Researcher: The target is a GST N-terminal domain-containing protein from Monodopsidaceae.

Target sequence: MSTQVDKRPNLYIYDHCPFCVRARIIFGLKRIPHQLIFLDNDDADTPTALVGKKMVPILEMIDAKGERVVMPESMDIVKRIDEDPRWGPPVLRRGSDREDIKAFFASIADLSRRCTRPRFALSSVLPEFHTPAARAAFVRNHPFKSPPFDYTENLQNKSLVADLSARLRELDAMLFSDECVTEGGFSYDDVDLFGKVRGLTIVAGLVLPPRLKAYVEAFGEKTEIPLYYQMGL

Starting minibinder sequence: MSKRRFIYLLRQKLYEALMKGAKEDIYEAGEELIEEGADEELVLKLVFKAITLFNKNMTAKEVLEEVYREIEELEE

In silico complex, binder last:
């Protein structure tokens, strides 16, 4: 992968992956120099060599004692980096495990996947989907549970985009403010939420309600995680 | 540098630069590729192509599609 372990942390990711977005947040928030290593979506060898199985995100770095650290699990990565004194004091408040937001995302899971997955896989310009093999693997591994099963058919169905836009009004009402999802300030709840909503910006024509739109745009800027508006299908 | 390694590094650096949306980031990505051992002539060709398309107000997606198409031609 890297020819040498750089002084900067390496973060092995898929750009589209919500868990990878969660891990990226802390690096952007604290302006930590780091390297993003975008893996092909069908690459099992690289993650297996690092952590013993095909998964992302993976953090690789040299810790404060000079020892190499390689670790998976997005929230563990966020916590590890936020609490590392080399990059200042922790900036994330404890989350409250918003069950209402969890239930909301469960209720739109199929709809959201039909809107986003075809746009991720069929765009061909996201780094994890550069090759036809990587795109085919993603489609094969992420079937829809009911008709229509075809990715292109779902991509072209504008009613799905309208339906998702309508459902997002519910999420908009669940945000405490356009700056943080939970009263009390910026927290692990925001890490979780942004991980779930950043990918929605790939959906051309999706209408983000005002609070959610302001939240997503400000958060992307604050964390230096680009939104997908120029990539939209 | 091997062709596979170049393509991986190009995807990382140019994609990231184009998603940030500043011309300066595209130039910086090119410099980093050369520092990593990529062929300077090839890097400059692709960077100038990306800059040209960027100046035409093409989207990041459109620029990436054109650059990737050129790389596919090299692979053949």
């Amino acid at each position: 992968m890297s020819t040498q372990v750089d002084k900067r942390p390496n973060l092995y990711i898929y750009d589209h992956c919500p868990f990878c977005v969660r891990a990226r947040i802390i690096f952007g928030l604290k302006r930590i120099p780091h390297q993003l290593i975008f893996l092909d979506n069908d690459d099992a060898d690289t993650p297996t060599a690092l952590v013993g199985k095909k998964m992302v995100p993976i953090l690789e770095m040299i810790d404060a004692k000079g020892e190499r650290v390689v670790m998976p699990e997005s929230m563990d990565i966020v916590k590890r980096i936020d609490e590392d004194p080399r990059w200042g004091p922790p900036v994330l408040r404890r989350g409250s495990d918003r069950e209402d937001i969890k239930a909301f995302f469960a209720s739109i899971a199929d709809l959201s996947r039909r809107c986003t997955r075809p746009r991720f896989a069929l765009s061909s310009v996201l780094p994890e989907f550069h090759t036809p093999a990587a795109r085919a693997a993603f489609v094969r591994n992420h079937p829809f549970k009911s008709p229509p099963f075809d990715y292109t058919e779902n991509l072209q169905n504008k009613s799905l985009v309208a339906d998702l836009s309508a459902r997002l009004r519910e999420l908009d009402a669940m945000l405490f403010s356009d700056e943080c999802v939970t009263e009390g300030g910026f927290s692990y709840d925001d890490v979780d939420l942004f991980g779930k909503v950043r990918g929605l910006t790939i959906v051309a024509g999706l209408v983000l309600p005002p609070r959610l739109k302001a939240y997503v745009e400000a958060f992307g800027e604050k964390t230096e995680i680009p939104l997908y508006y120029q990539m939209g299908l | 540098m091997s062709k596979r390694r170049f393509i991986y590094l190009l995807r990382q650096k140019l994609y990231e630069a184009l998603m940030k949306g500043a011309k300066e980031d595209i130039y910086e990505a090119g410099e980093e590729l050369i520092e990593e051992g990529a062929d300077e002539e090839l890097v400059l060709k692709l960077v100038f192509k990306a800059i040209t398309l960027f100046n035409k107000n093409m989207t990041a997606k459109e620029v990436l599609e054109e650059v990737y198409r050129e790389i596919e031609e090299l692979e053949e």

Modeller: Every structure and outcome here is a computed prediction, and none rests on a binding measurement.

Researcher: The first design makes R5→E and N55→D in the binder. R5, in helix 1, only grazes the target's M1, and N55, in helix 3, has no lasting contact. What happens?

Modeller: It performs about the same as the starting sequence in silico, so neither substitution is kept. Neither new residue engages the target, which probably explains the indifference. Elsewhere, binder Y68 gains a hydrogen bond to the backbone of target V125, with no evident benefit.

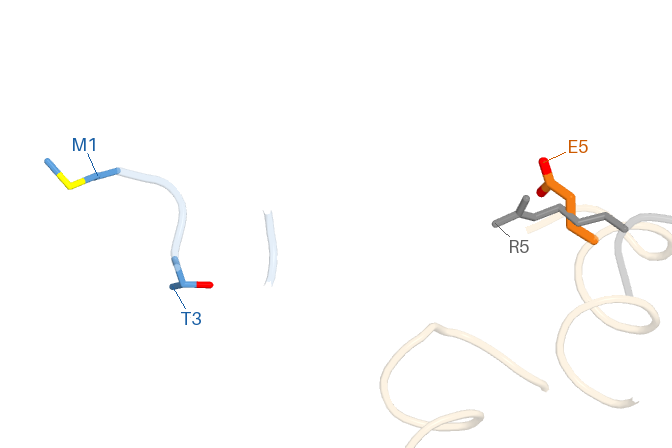
R5→E beside target M1 and T3, with the old side chain gray, the new one orange and target residues blue. Here and below, any dashes link polar atoms that lie close in one sampled model; only those that persist from model to model count as bonds in the text.

Researcher: What about M19→F? This helix 1 methionine rests against the target's P226, Y228 and M231.

Modeller: That design underperforms badly in silico and is dropped. No reliable binding arrangement emerges. I infer that this patch suits a slim, flexible side chain and cannot accommodate a rigid ring.

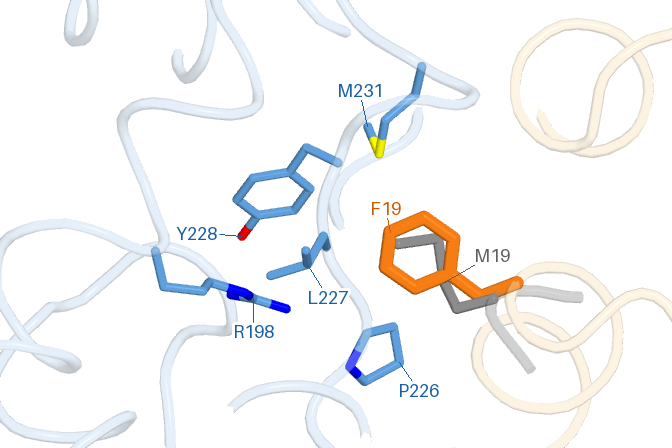
M19→F with target R198, P226, L227, Y228 and M231.

Researcher: And A60→K, in helix 4? The alanine lies against target Q230 and hydrogen-bonds to it through its backbone.

Modeller: It outperforms the starting sequence in silico and becomes the parent sequence. K60 only brushes target L227, Y229, Q230 and M231, while binder L64 gains contact with M231. Helix 4 may sit more snugly on the target's C-terminal loop, though such light contacts explain little.

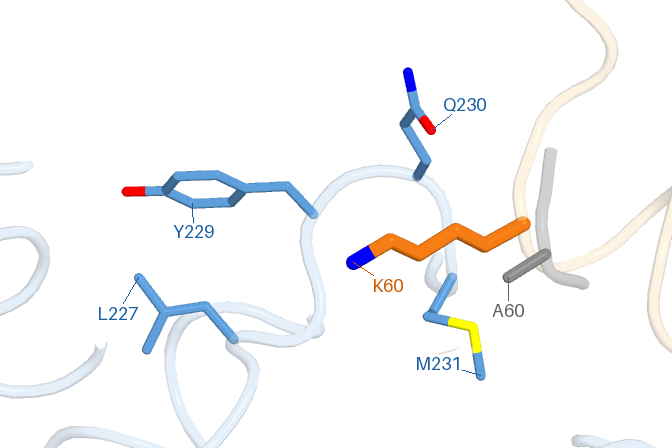
A60→K with target L227, Y229, Q230 and M231.

Researcher: Now take Y15→W with K60→Y. Binder Y15, in helix 1, hydrogen-bonds to target D15 and nestles against D15, F38, L126 and P127. K60 has just those light contacts.

Modeller: The pair underperforms by a wide margin in silico and is discarded. The binder finds no dependable placement. Tryptophan is bulkier and lacks the hydroxyl that suits an aspartate, but the tyrosine at 60 could also be responsible.

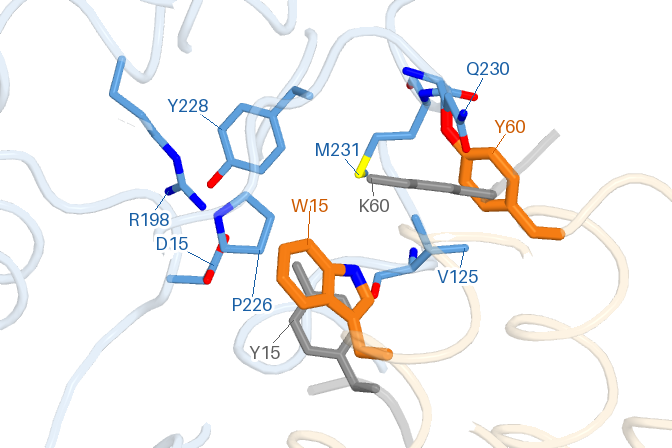
Y15→W and K60→Y amid target residues including D15, V125, Q230 and M231.

Researcher: How about E36→M with K61→R? E36, in helix 2, makes no persistent contact, while K61, in helix 4, leans on target V125 and M231.

Modeller: In silico this outperforms the parent sequence, and both substitutions carry forward. M36 stays clear of the target. R61 hydrogen-bonds to S123 and the M231 backbone, forms a main-chain hydrogen bond with Q230, and lies along M231 and L233. Binder K60 picks up a backbone bond to Q230, and binder E32 forms a salt bridge with target R8. Arginine's broad hydrogen-bond-donating tip is the likelier cause, although this design doesn't separate the substitutions.

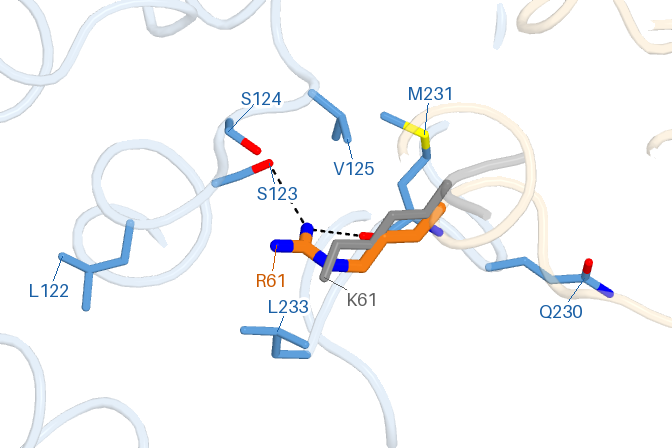
K61→R with target residues including S123, V125, Q230, M231 and L233.

Researcher: Suppose R61→E replaces that arginine, with its bonds to target S123, Q230 and M231.

Modeller: The design underperforms severely in silico, so arginine stays. E61 touches V125 and L233 but makes none of those hydrogen bonds. Binder K60 loses its bond to Q230 and Y15 loses contact with L126, though binder T59 now meets target G232. A carboxylate cannot donate hydrogen bonds and is repelled by backbone carbonyls, which probably loosens the hold on this loop.

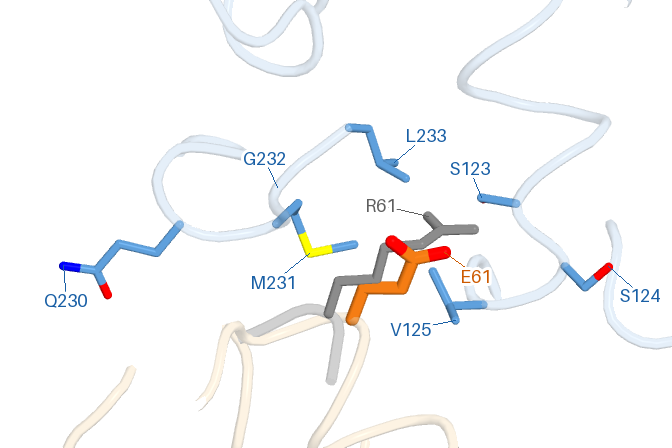
R61→E with target residues including S123, V125, Q230, M231 and L233.

Researcher: Next come Y8→F, E16→Q and Y68→F. In helix 1, binder Y8 hydrogen-bonds to the backbone of target F38, and E16 rests on F38. In helix 4, Y68 contacts V125 and bonds to its backbone.

Modeller: Together they outperform the parent sequence in silico, and all three are adopted. Both phenylalanines give up the hydrogen bonds, with F8 skimming target I37 and F38, and F68 skimming V125. Q16 sits against L36 and F38 and bonds to the L36 backbone. An amide can donate to an exposed strand edge where glutamate cannot, but the credit can't be assigned to any one substitution.

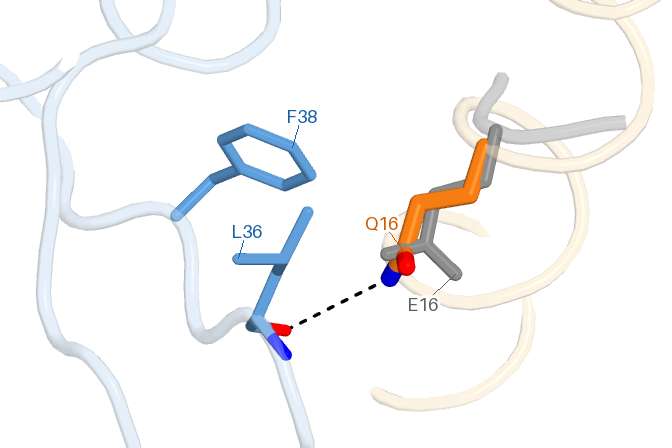
E16→Q with target L36 and F38.

Researcher: What does K13→D do? This helix 1 lysine sits near target R8, another positive charge.

Modeller: It underperforms sharply in silico and is not kept. D13 forms no stable contact, so the like-charge pairing disappears without a salt bridge replacing it. The contacts don't explain the loss, though aspartate's poor helix propensity might contribute.

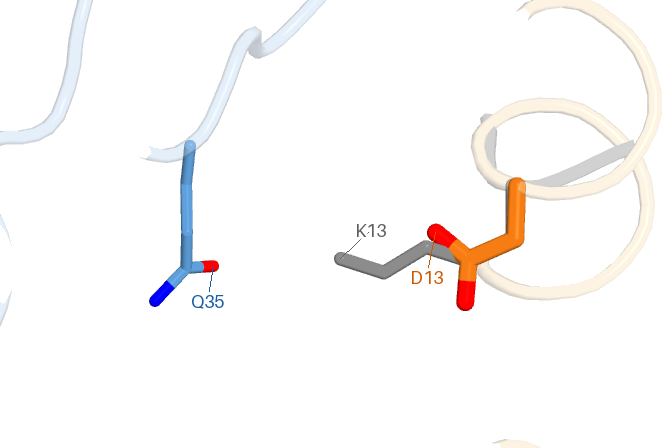
K13→D with target Q35.

Researcher: Consider F48→Q and F54→H in helix 3, plus E76→K at the binder's end. None of the old residues has a regular contact with the target.

Modeller: The result is level with the parent sequence in silico, and the parent stays. The new residues also remain off the interface, presumably why little changes.

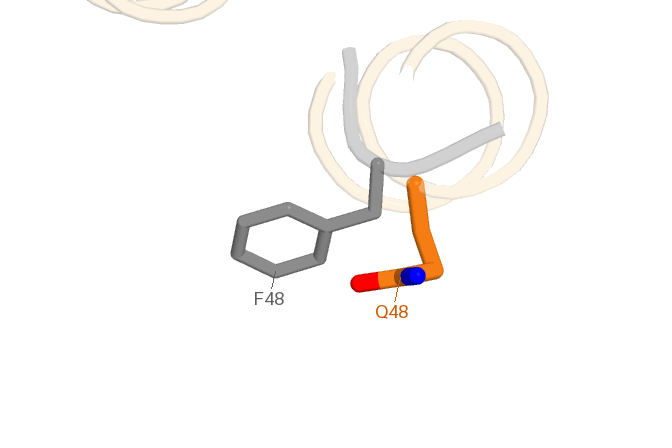
F48→Q, with no target residue near enough to be drawn.

Researcher: What about R61→K alone? In the current parent sequence, R61 bonds to the backbones of target Q230 and M231 and lies against M231 and L233.

Modeller: Lysine underperforms arginine in silico, though less drastically than glutamate does, and R61 remains. K61 preserves the main-chain bond with Q230 and the contacts with M231 and L233, but loses the bond to the M231 backbone. Positive charge alone seems insufficient, and arginine's reach and geometry probably matter.

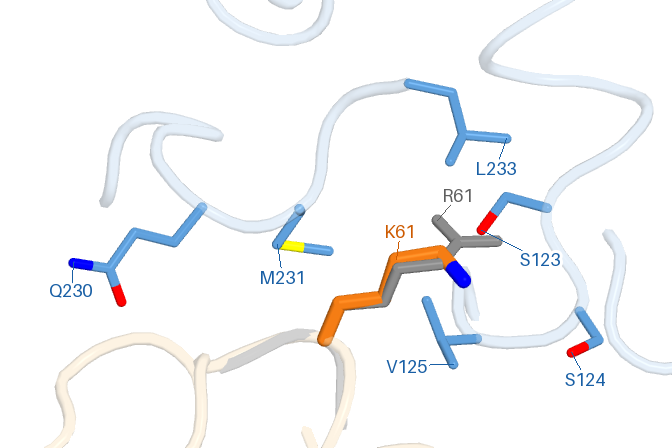
R61→K with target residues including Q230, M231 and L233.

Researcher: And if R61→K comes with F8→Y and Q16→E? R61 has those same contacts, binder F8 grazes target I37 and F38, and Q16 touches L36 and F38 while bonding to the L36 backbone.

Modeller: This combination underperforms in silico and is set aside. Y8 still only grazes the strand, and E16 touches L36 without the hydrogen bond. K61 rests on V125 and M231 and keeps the Q230 bond, but again lacks the one to M231. Since R61→K is costly by itself, the effect of the other two is unclear.

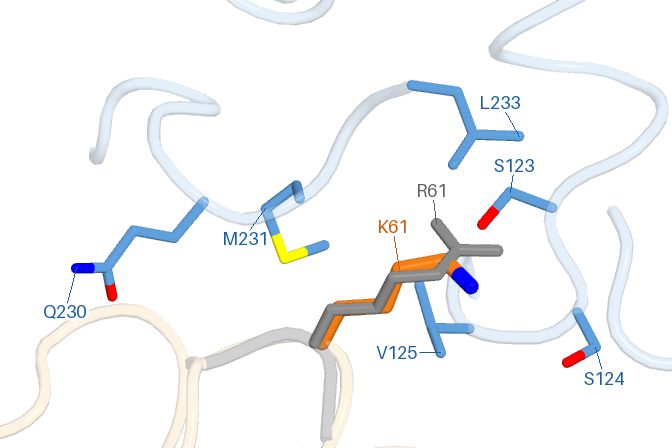
R61→K with target residues including V125, Q230 and M231.

Researcher: Another design combines Y15→N, K20→Y and E32→Y. Binder Y15 bonds to target D15 amid F38, L126 and P127. K20, also in helix 1, just reaches P226, and E32, in helix 2, pairs with target R8.

Modeller: It underperforms heavily in silico, so the parent sequence stands. The prediction settles on no trustworthy complex. Asparagine is probably too short to fill the tyrosine's place, and tyrosine at 32 cannot form a salt bridge, but the causes can't be separated.

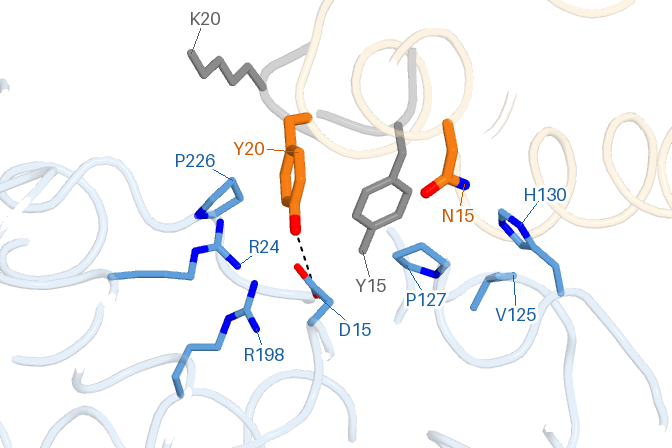
Y15→N and K20→Y with target residues including D15, P127, R198 and P226.

Researcher: How do M19→P, E32→D and L64→M fare? M19 contacts target P226, Y228 and M231, E32 pairs with R8, and L64, in helix 4, sits against V125 and M231.

Modeller: In silico they underperform greatly, and none is retained. The binder's position on the target is left uncertain. Proline is my main suspect, because it disrupts helices and removes methionine's long nonpolar side chain, though the other substitutions may contribute.

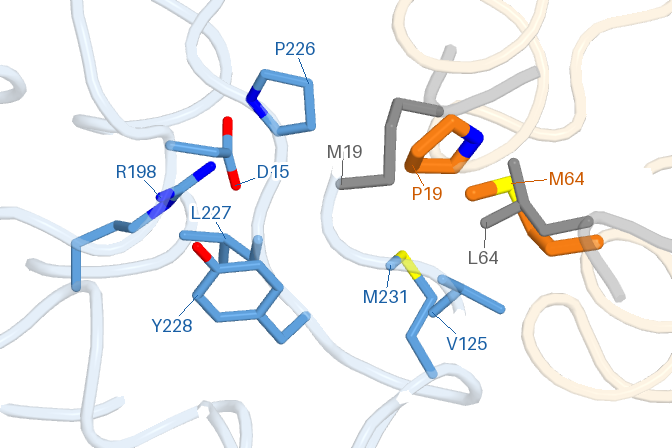
M19→P and L64→M with target residues including V125, P226, Y228 and M231.

Researcher: What about L64→W by itself, replacing that leucine against target V125 and M231?

Modeller: Tryptophan underperforms leucine by a long way in silico, and L64 stays. W64 keeps both contacts and adds a hydrogen bond to the V125 backbone, while binder F68 reaches target H130. However, binder Y15 loses L126 and E65 loses V125. The large ring probably pushes its neighbours out of place, costing more than the new bond returns.

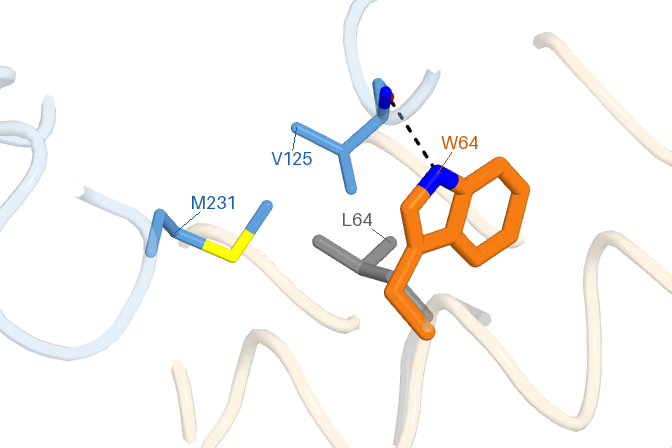
L64→W with target V125 and M231.

Researcher: Take R11→T, Y15→W and K20→F, all in helix 1. R11 leans on target H130, Y15 bonds to D15 and contacts F38, L126 and P127, and K20 brushes P226.

Modeller: This design underperforms strongly in silico and is rejected. The binder shifts on the target. T11 touches P127 and H130, and F20 meets L36, F38 and P226. W15 still contacts D15, F38 and P127, but trades the D15 hydrogen bond for one to the V125 backbone. Binder Q16 loses contact with L36, K60 loses M231, and K13 moves away from target R8. The added bulk may displace the helix, though no single substitution can be blamed.

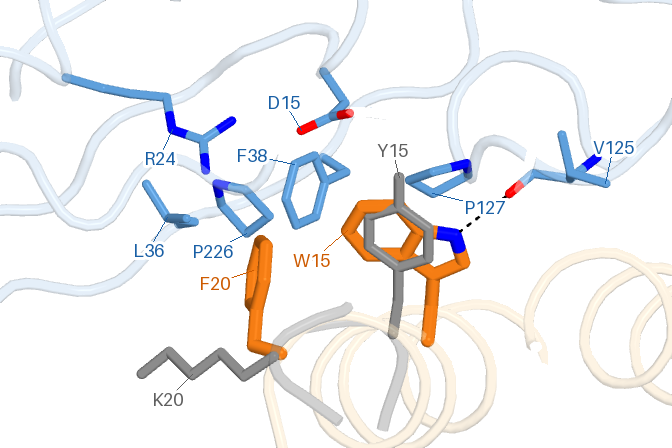
R11→T is not shown in this view of Y15→W and K20→F with target residues including D15, L36, F38, V125 and P226.

Researcher: Which design comes out best overall?

Modeller: The one carrying Y8→F, E16→Q, E36→M, A60→K, K61→R and Y68→F. It far outperforms the starting sequence in silico, and its interface is predicted with confidence.

Final sequence: MSKRRFIFLLRQKLYQALMKGAKEDIYEAGEELIEMGADEELVLKLVFKAITLFNKNMTKREVLEEVFREIEELEE

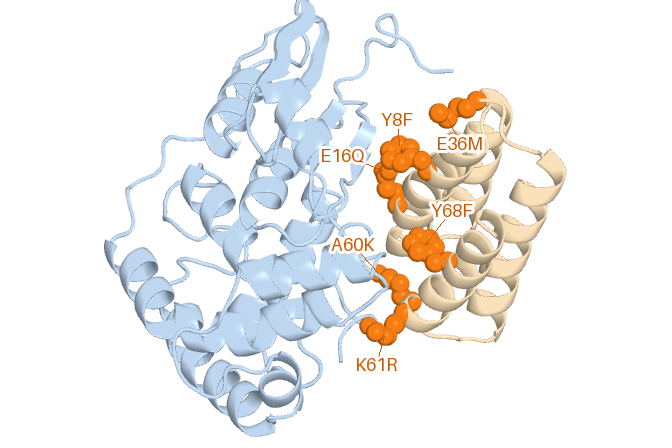
The whole final complex, with the target pale blue, the binder pale orange and side chains that differ from the start as orange spheres.

Researcher: So what does this target want from a binder?

Modeller: The predictions favor an interface carried by helices 1 and 4. On helix 1, they favor a flexible methionine at 19 against target P226, Y228 and M231. The best design also has tyrosine at 15, bonding to target D15, and Q12 and Q16 bonding to the strand backbone at F38 and L36. R11 rests on target H130, and E32, from helix 2, pairs with target R8. Those choices are less certain, since none is varied alone.

On helix 4, the predictions favor lysine over alanine at 60, arginine at 61 to hydrogen-bond with the target's C-terminal loop, and a compact leucine at 64 against V125 and M231.

They disfavor phenylalanine at 19, tryptophan at 64, aspartate at 13, and lysine or especially glutamate at 61. Every design replacing Y15 also fares poorly, always alongside other substitutions. Extra bulk or an added hydrogen bond appears to be of little use when it disturbs the neighbouring contacts.